# Fitting a minibinder to a NifU N-terminal domain

How does a small protein cover an exposed greasy patch while also satisfying the charges and backbone groups beside it? That is the problem posed by this site on a NifU N-terminal domain-containing protein of the NIF iron-sulfur cluster assembly system, from an unclassified Chloroflexota bacterium. All structures and binding effects here are computed, and none is measured.

The target sequence: MIERSEAARPEARREQQDLYSAAAVDHFTSPRNVGGVEEPDGKGSDTNPACGDRTTITVRLRDGRVTEARFRTFGCVAAIASASVLTELAAGRTAAEARALGPGDVISALGGLPERKEGCALMAVGALRAALVDAQVRARA

The starting binder, 67 residues long: QSEAEKFLKSLSPRELKMVISYLNLGGQFGPGEEISEEEVDKLLNEEEKAFVRKHRDEIIAWALRNQ

This is the structural model for those sequences.
């Protein structure tokens, strides 16, 4: 297996610098909604079993709508960017609409992710869904 | 290669994720945090915490190139 000799320096730098879209870079370098919702209505977490990354999302609901979603992530570029954009997508939606958000919605909002990082979007969605389920459970208790 | 790059290359993949998460979460390890301050303290002493904060922009740029 032989790669072209020039790929490791300039093109590898350019490929890696262009690995993420402007939207993904923005959500990684300036993440939105970092932290926890104070006295949340629901809390949920998910892990990426392939790498051990973890995201936790907390939510506030009013009149059946997500008014605030916040996240904490143990992970790197794609994990943080995925959780950041997902909290923005979820805000203002009904609980049912937010629960229907999938990893494709996250990936599309980030302008794409490397194929090896698509599990990071799934993890963010899993954490949100767990938070929404938790909120439903708490409301019925 | 820079001092920040040498430091980052000395880390395991888990340690690297801890550093990246620590910097991007703004050190938001406290009550209710998913990554405890005790876990960060096992990885980074106070000098190393100061080092990674000082070199935040370089570490973030490295992560975009390599993660």
């Amino acid at each position: 297996m032989i790669e072209r000799s020039e790929a490791a320096r300039p093109e590898a730098r350019r490929e890696q610098q262009d690995l993420y879209s402007a939207a993904a870079v923005d959500h990684f370098t300036s993440p939105r909604n970092v932290g926890g919702v104070e006295e949340p209505d629901g809390k949920g977490s998910d892990t990426n079993p392939a790498c051990g990354d973890r995201t936790t999302i907390t939510v506030r609901l009013r009149d059946g709508r997500v008014t605030e979603a916040r996240f904490r992530t143990f992970g790197c570029v794609a994990a943080i960017a995925s959780a950041s954009v997902l909290t923005e997508l979820a805000a203002g939606r009904t609980a049912a609409e937010a629960r229907a958000l999938g990893p494709g919605d996250v990936i599309s909002a980030l302008g794409g992710l490397p194929e090896r990082k698509e599990g990071c979007a799934l993890m963010a969605v899993g954490a949100l869904r767990a938070a929404l389920v938790d909120a439903q459970v708490r409301a019925r208790a | 290669q820079s001092e920040a790059e040498k430091f980052l290359k000395s880390l395991s993949p888990r340690e690297l994720k801890m550093v990246i998460s620590y910097l991007n979460l703004g050190g938001q390890f406290g009550p209710g945090e998913e990554i405890s301050e005790e876990e960060v303290d096992k990885l980074l002493n106070e000098e190393e915490k100061a080092f990674v904060r000082k070199h935040r922009d370089e570490i973030i740029a490295w992560a975009l190139r390599n993660q």

The target's helices offer Val25, Phe28 and Val77, while its strands present Asp53, Arg54, Arg72, Thr73 and Phe74. The binder meets them with helix 2, helix 4 and a long loop. Each design is built from the best design so far and compared with it.

## Helix 4 and the long loop

Q: In brief, what does L64M mean for binding?

A: Reduced binding is predicted. The binder's Leu64 rests against the target's Val25, Phe28 and Val77. Methionine keeps these and reaches Thr29 too, but the pose shifts. A flexible, unbranched chain may fit this patch less snugly, so leucine stays.

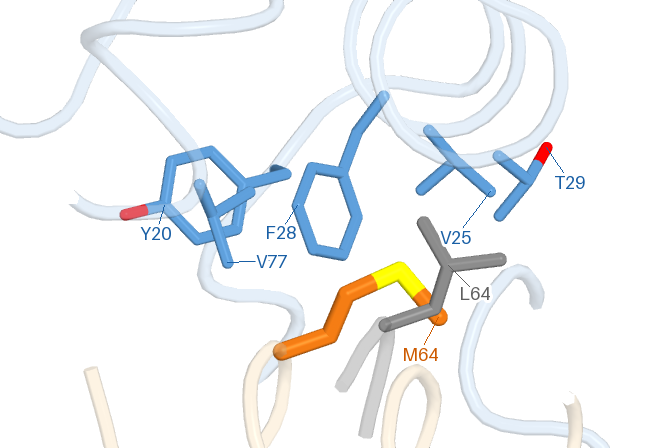
L64M, with the old side chain gray, the new one orange, and target residues including Val25, Phe28 and Val77 blue. In every panel, a dashed line is a polar contact in that particular model; some don't hold up in repeat predictions, and the text doesn't count them.

Q: Does A63V push affinity up or down?

A: Up, in the prediction. Both side chains touch the target's Phe28, but valine offers the ring more nonpolar surface. The binder's Glu34 also gains contact with the target's Arg54, Arg72 and Thr73, so the benefit may be partly indirect. A63V joins the best design so far.

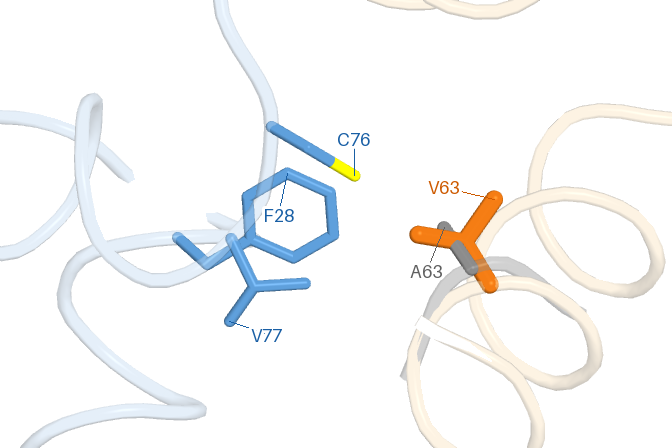
A63V beside the target's Phe28, Cys76 and Val77.

Q: Does R14E with I35F represent an improvement?

A: No, a predicted regression. Binder position 14 touches the target's Phe74 with either charge. At 35, phenylalanine extends isoleucine's Phe74 contact to the target's Arg54, Arg72 and Thr73, while the binder's Glu34 loses Thr73 and Phe74. The ring may displace its neighbor, though the charge reversal could also be responsible. Neither mutation is kept.

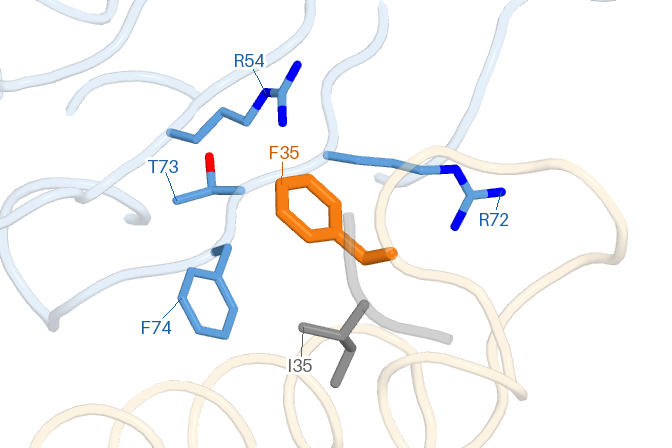
I35F with the target's Arg54, Arg72, Thr73 and Phe74.

## Around the target's Asp53 and Phe74

Q: Is K17I affinity-enhancing, affinity-reducing or neutral?

A: Strongly affinity-reducing, as modelled. The binder's Lys17 lies along the target's Phe74 and Gly75, forms a salt bridge with Asp53 and hydrogen-bonds to the Cys51 backbone. Isoleucine keeps the packing but can make neither polar interaction, and the pose moves. Lysine's charged tip probably helps position helix 2.

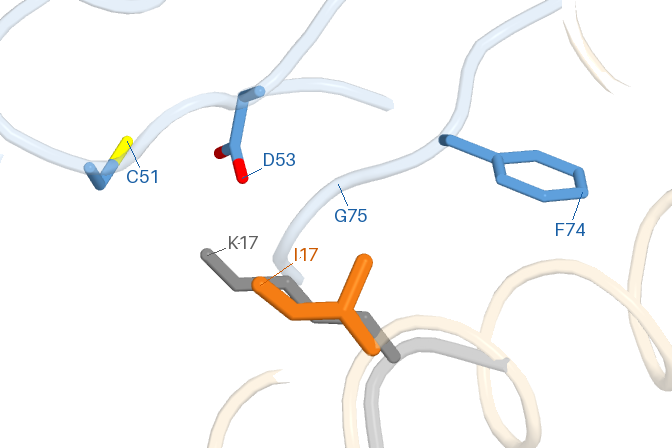
K17I among the target's Cys51, Asp53, Phe74 and Gly75.

Q: Is K17F with L64F a gain, a loss or neutral?

A: A large predicted loss. No reliable bound arrangement emerges, so there are no new contacts to read. Phenylalanine removes the charge at binder position 17 and adds bulk at 64, and either could be the trouble.

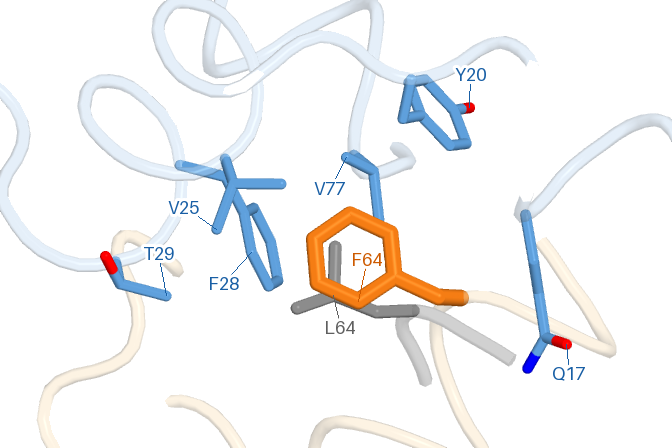
L64F near the target's Val25, Phe28 and Val77.

Q: What does K17W do to the strength of the complex?

A: It is predicted to weaken it greatly. Tryptophan touches the target's Asp53, Phe74 and Gly75 and hydrogen-bonds to the Phe74 backbone, but lysine's salt bridge and Cys51 bond disappear. The pose shifts, and the binder's Glu34 loses its salt bridge to the target's Arg54. A large ring seems no substitute for the charge, and Lys17 stays.

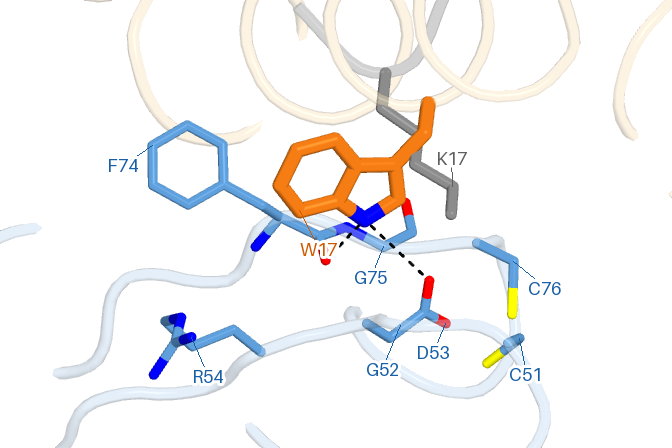
K17W with the target's Cys51, Asp53, Phe74 and Gly75.

## The target's strand and the binder's scaffold

Q: In brief, what does H55N mean for binding?

A: Greatly enhanced binding is predicted. Neither residue at this helix 4 position makes a lasting target contact, yet the loop's contacts change. The binder's Gly26 forms a backbone-to-backbone hydrogen bond with the target's Thr73, Gly27 bonds through its backbone to Arg72, and Leu25 gains Phe28. Some packing by the binder's Ile20 and Glu34 is lost. The effect is presumably indirect, and H55N is carried forward.

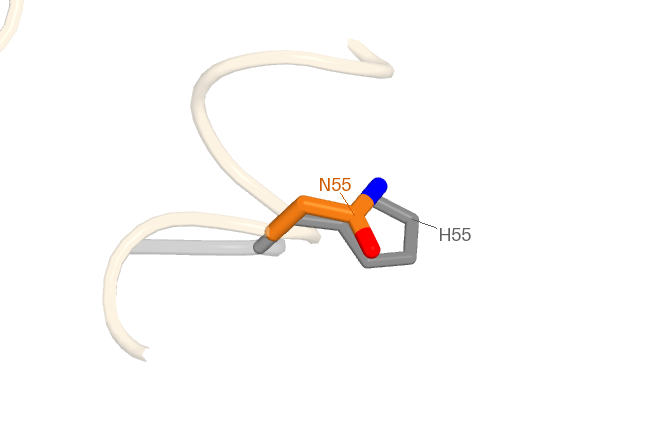
H55N, with no target residue close enough to draw.

Q: Does G30K with G32D push affinity up or down?

A: Sharply down, by prediction. Neither binder glycine holds the target; the new lysine only grazes its Arg72, and the aspartate finds no steady partner. The pose shifts, and the backbone bonds from the binder's Gly26 and Gly27 vanish. Glycine allows turns that other residues resist, so the loop may need one or both. The glycines stay.

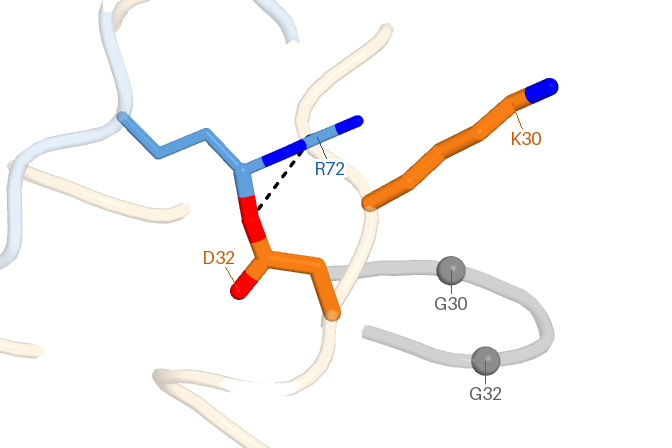
G30K and G32D with the target's Arg72.

Q: Does Q28T with E33M represent an improvement?

A: Yes, a predicted improvement. At binder position 28, threonine keeps glutamine's contacts with the target's Arg72, Thr73 and Phe74. Met33 lies against Arg72 as glutamate did, without the salt bridge. Methionine may suit the hydrocarbon part of arginine, or threonine may steady the loop; the credit cannot be divided. Both enter the best design so far.

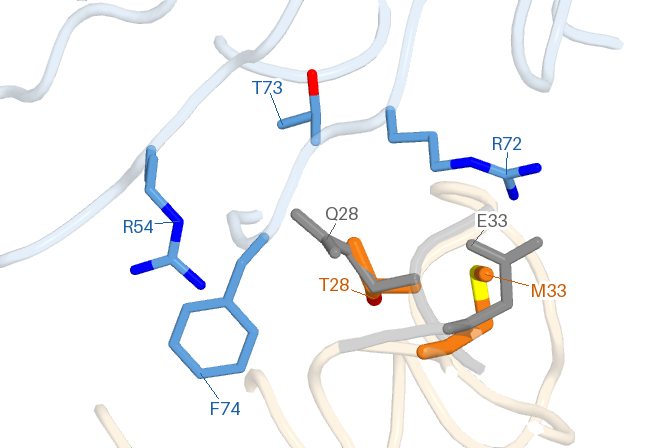
Q28T and E33M beside the target's Arg72, Thr73 and Phe74.

Q: Is L25F affinity-enhancing, affinity-reducing or neutral?

A: It is computed to be strongly affinity-reducing. The binder's Leu25 touches the target's Phe28, whereas phenylalanine settles against Val34, Phe71 and Thr73. The backbone bonds from the binder's Gly26 and Gly27 are lost, suggesting that the ring pulls the loop out of register. Leucine is retained.

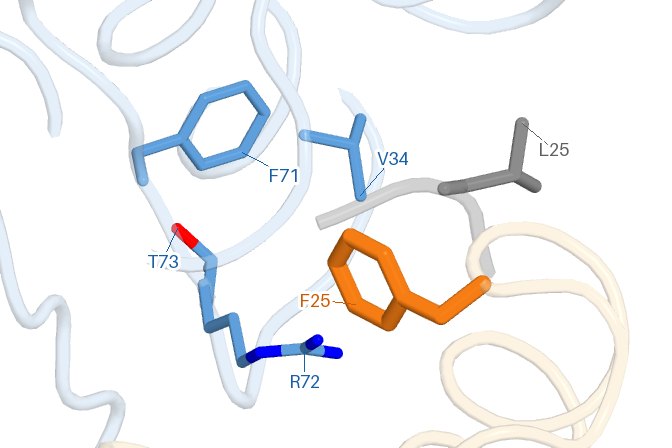
L25F near the target's Val34, Phe71 and Thr73, with the old binder laid onto the new pose.

Q: Is I20V with R65L a gain, a loss or neutral?

A: A large loss in predicted binding. Shortening the binder's Ile20 trades contact with the target's Cys76 for Phe28, while leucine at 65 gives up arginine's faint touch on the target's Leu19. The binder's Thr28 also leaves the target's Arg72. These contacts don't single out a cause, and both mutations are dropped.

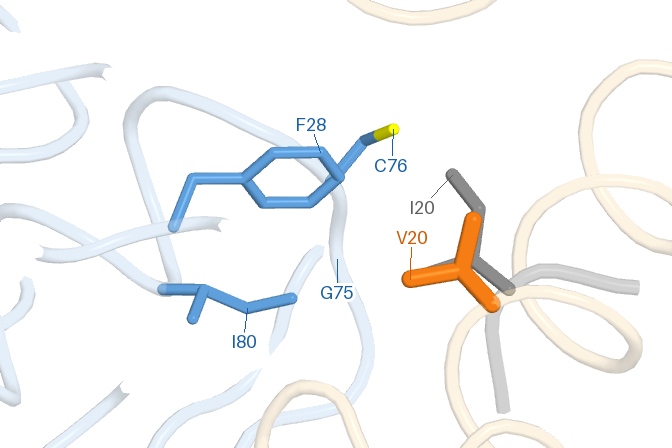
I20V with the target's Phe28, Gly75, Cys76 and Ile80.

Q: What does L25M with V63K do to the strength of the complex?

A: It weakens the modelled complex greatly. Methionine at binder position 25 leaves the target's Phe28 for Val34 and Arg72, while lysine at 63 brings a charge near its nonpolar Phe28 and Val77. The pose shifts, breaking the hydrogen bonds from the binder's Lys17 and Gly26 to the target's backbone. Either mutation could be responsible, and neither is kept.

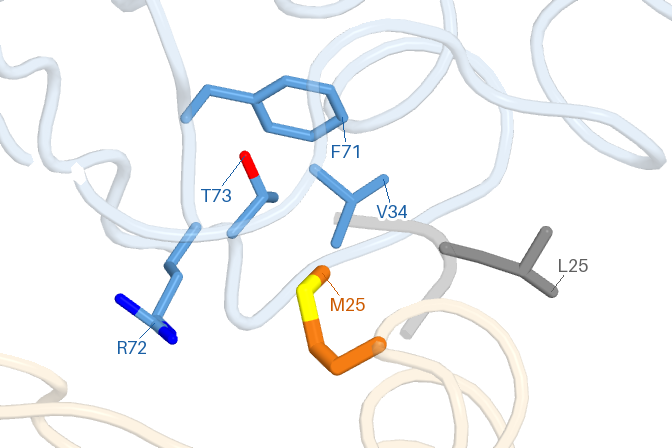
L25M near the target's Val34 and Arg72, with the old binder laid onto the new pose.

## The binder's C-terminal end and the target's Arg72

Q: In brief, what does L64E mean for binding?

A: Much reduced binding is expected. Of leucine's three partners on the target, glutamate keeps only Val25, losing Phe28 and Val77. The binder's Gly27 and Thr28 lose strand contacts too. A carboxylate is costly to strip of water, and this greasy patch probably offers little in return.

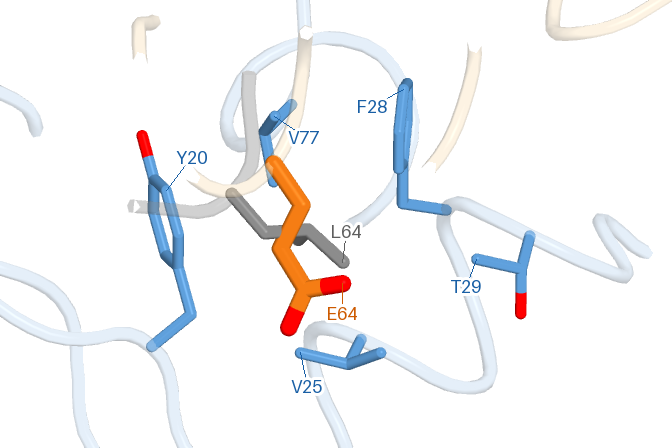
L64E facing the target's Val25, Phe28 and Val77.

Q: Does R65N push affinity up or down?

A: Neither direction, it seems, in the prediction. Arginine and asparagine both just brush the target's Leu19, which suggests that this binder position contributes little directly. The best design so far keeps Arg65.

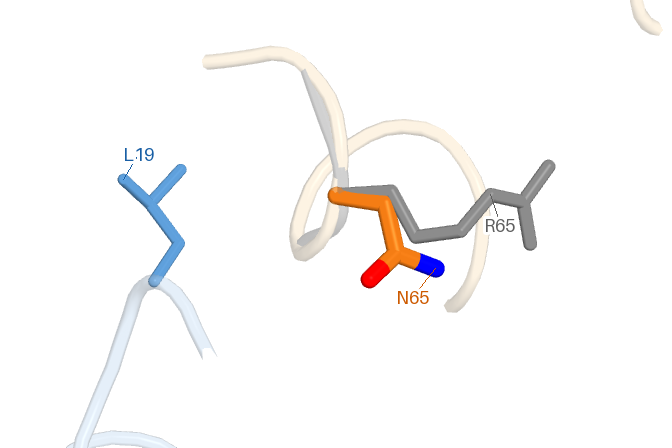
R65N beside the target's Leu19.

Q: Does L64K represent an improvement?

A: No, a large predicted regression. Leucine's seat on the target's Val25, Phe28 and Val77 gives way to a complex that cannot be placed with confidence. Together with the glutamate result, this suggests that the patch tolerates neither charge. Leu64 stays.

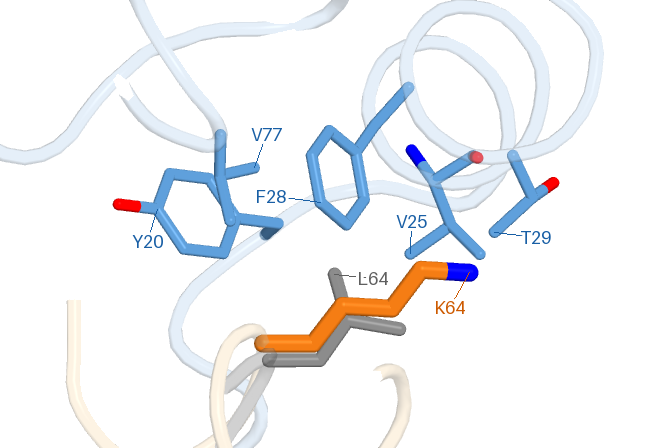
L64K near the target's Val25, Phe28 and Val77, with the variant laid onto the earlier design's pose.

Q: Is M33E with N66R affinity-enhancing, affinity-reducing or neutral?

A: Strongly affinity-reducing, by prediction. Glutamate at binder position 33 restores the salt bridge to the target's Arg72, while arginine at 66 loses asparagine's slight contact with its Leu19. The binder's Leu25, Gly27 and Thr28 each lose a contact. Whichever mutation is responsible, the regained salt bridge does not compensate, and both are set aside.

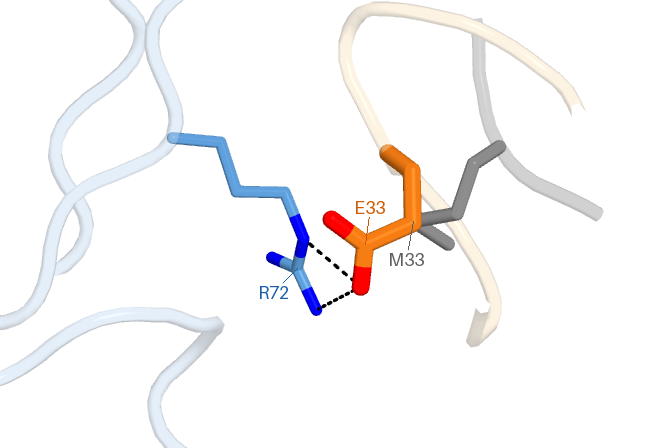
M33E with the target's Arg72.

Q: Is M33I a gain, a loss or neutral?

A: A large computed loss. The binder's Met33 lies against the target's Arg72, which isoleucine hardly reaches. The binder's Pro31 gains a backbone bond to that arginine, but Thr28 loses contact with it. Being nonpolar is apparently not enough; methionine's length and flexibility probably matter, and it stays.

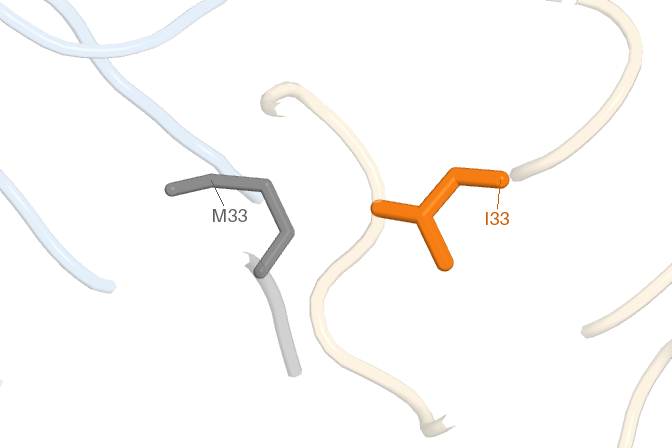
M33I, with the old binder laid onto the new pose and no target residue close enough to draw.

Q: What does M18P with N66R do to the strength of the complex?

A: It is expected to weaken it greatly. The binder's Met18 touches the target's Phe74 and Asn66 grazes its Leu19, but the variant yields no dependable pose. Proline lacks the backbone NH that a helix uses and may disrupt helix 2, although N66R could contribute. Neither is adopted.

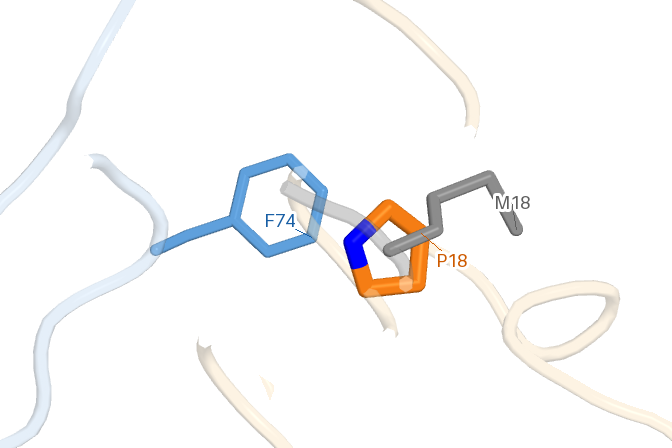
M18P beside the target's Phe74.

## The whole interface

The best design overall carries Q28T, E33M, H55N and A63V. Its predicted binding is far better than the starting binder's, and its modelled interface is confident.

The final sequence: QSEAEKFLKSLSPRELKMVISYLNLGGTFGPGMEISEEEVDKLLNEEEKAFVRKNRDEIIAWVLRNQ

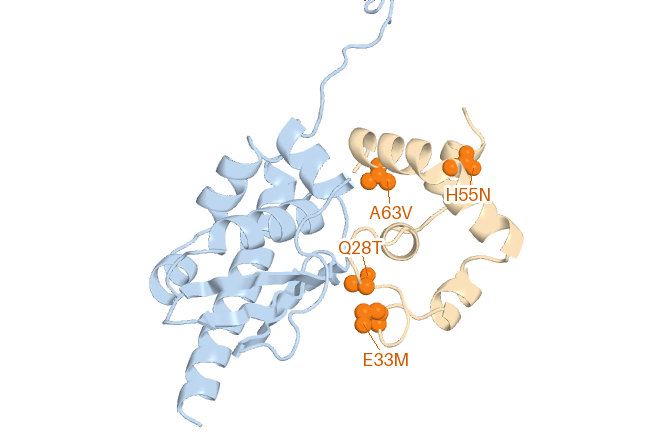
The final complex, with the target pale blue, the binder pale orange and the side chains that differ from the start as orange spheres.

The predictions favor compact nonpolar side chains over the target's Val25, Phe28 and Val77: leucine at binder position 64 and valine at 63, alongside Ile60. They also favor lysine at 17, pairing with the target's Asp53 and Cys51 backbone. In the final model, the binder's Met18 and Ile35 cover the target's Phe74, Ile20 meets Cys76, and the backbone of Gln67 bonds to Tyr20, Arg116 and Lys117.

Along the target's strand, the favored binder loop has Leu25 on the target's Phe28, backbone bonds from Gly26 and Gly27 to Thr73 and Arg72, and Thr28 with a long, flexible Met33 against Arg72. Asparagine at binder position 55 appears to support this arrangement from outside the interface.

The predictions disfavor charge or methionine at binder position 64, hydrophobic replacements for Lys17, a ring at 25 and isoleucine at 33. Replacing both loop glycines at 30 and 32 and putting proline in helix 2 also look risky, though that evidence comes from paired mutations. Added contacts tend not to pay here when they come with a shifted pose or the loss of the loop's backbone bonds.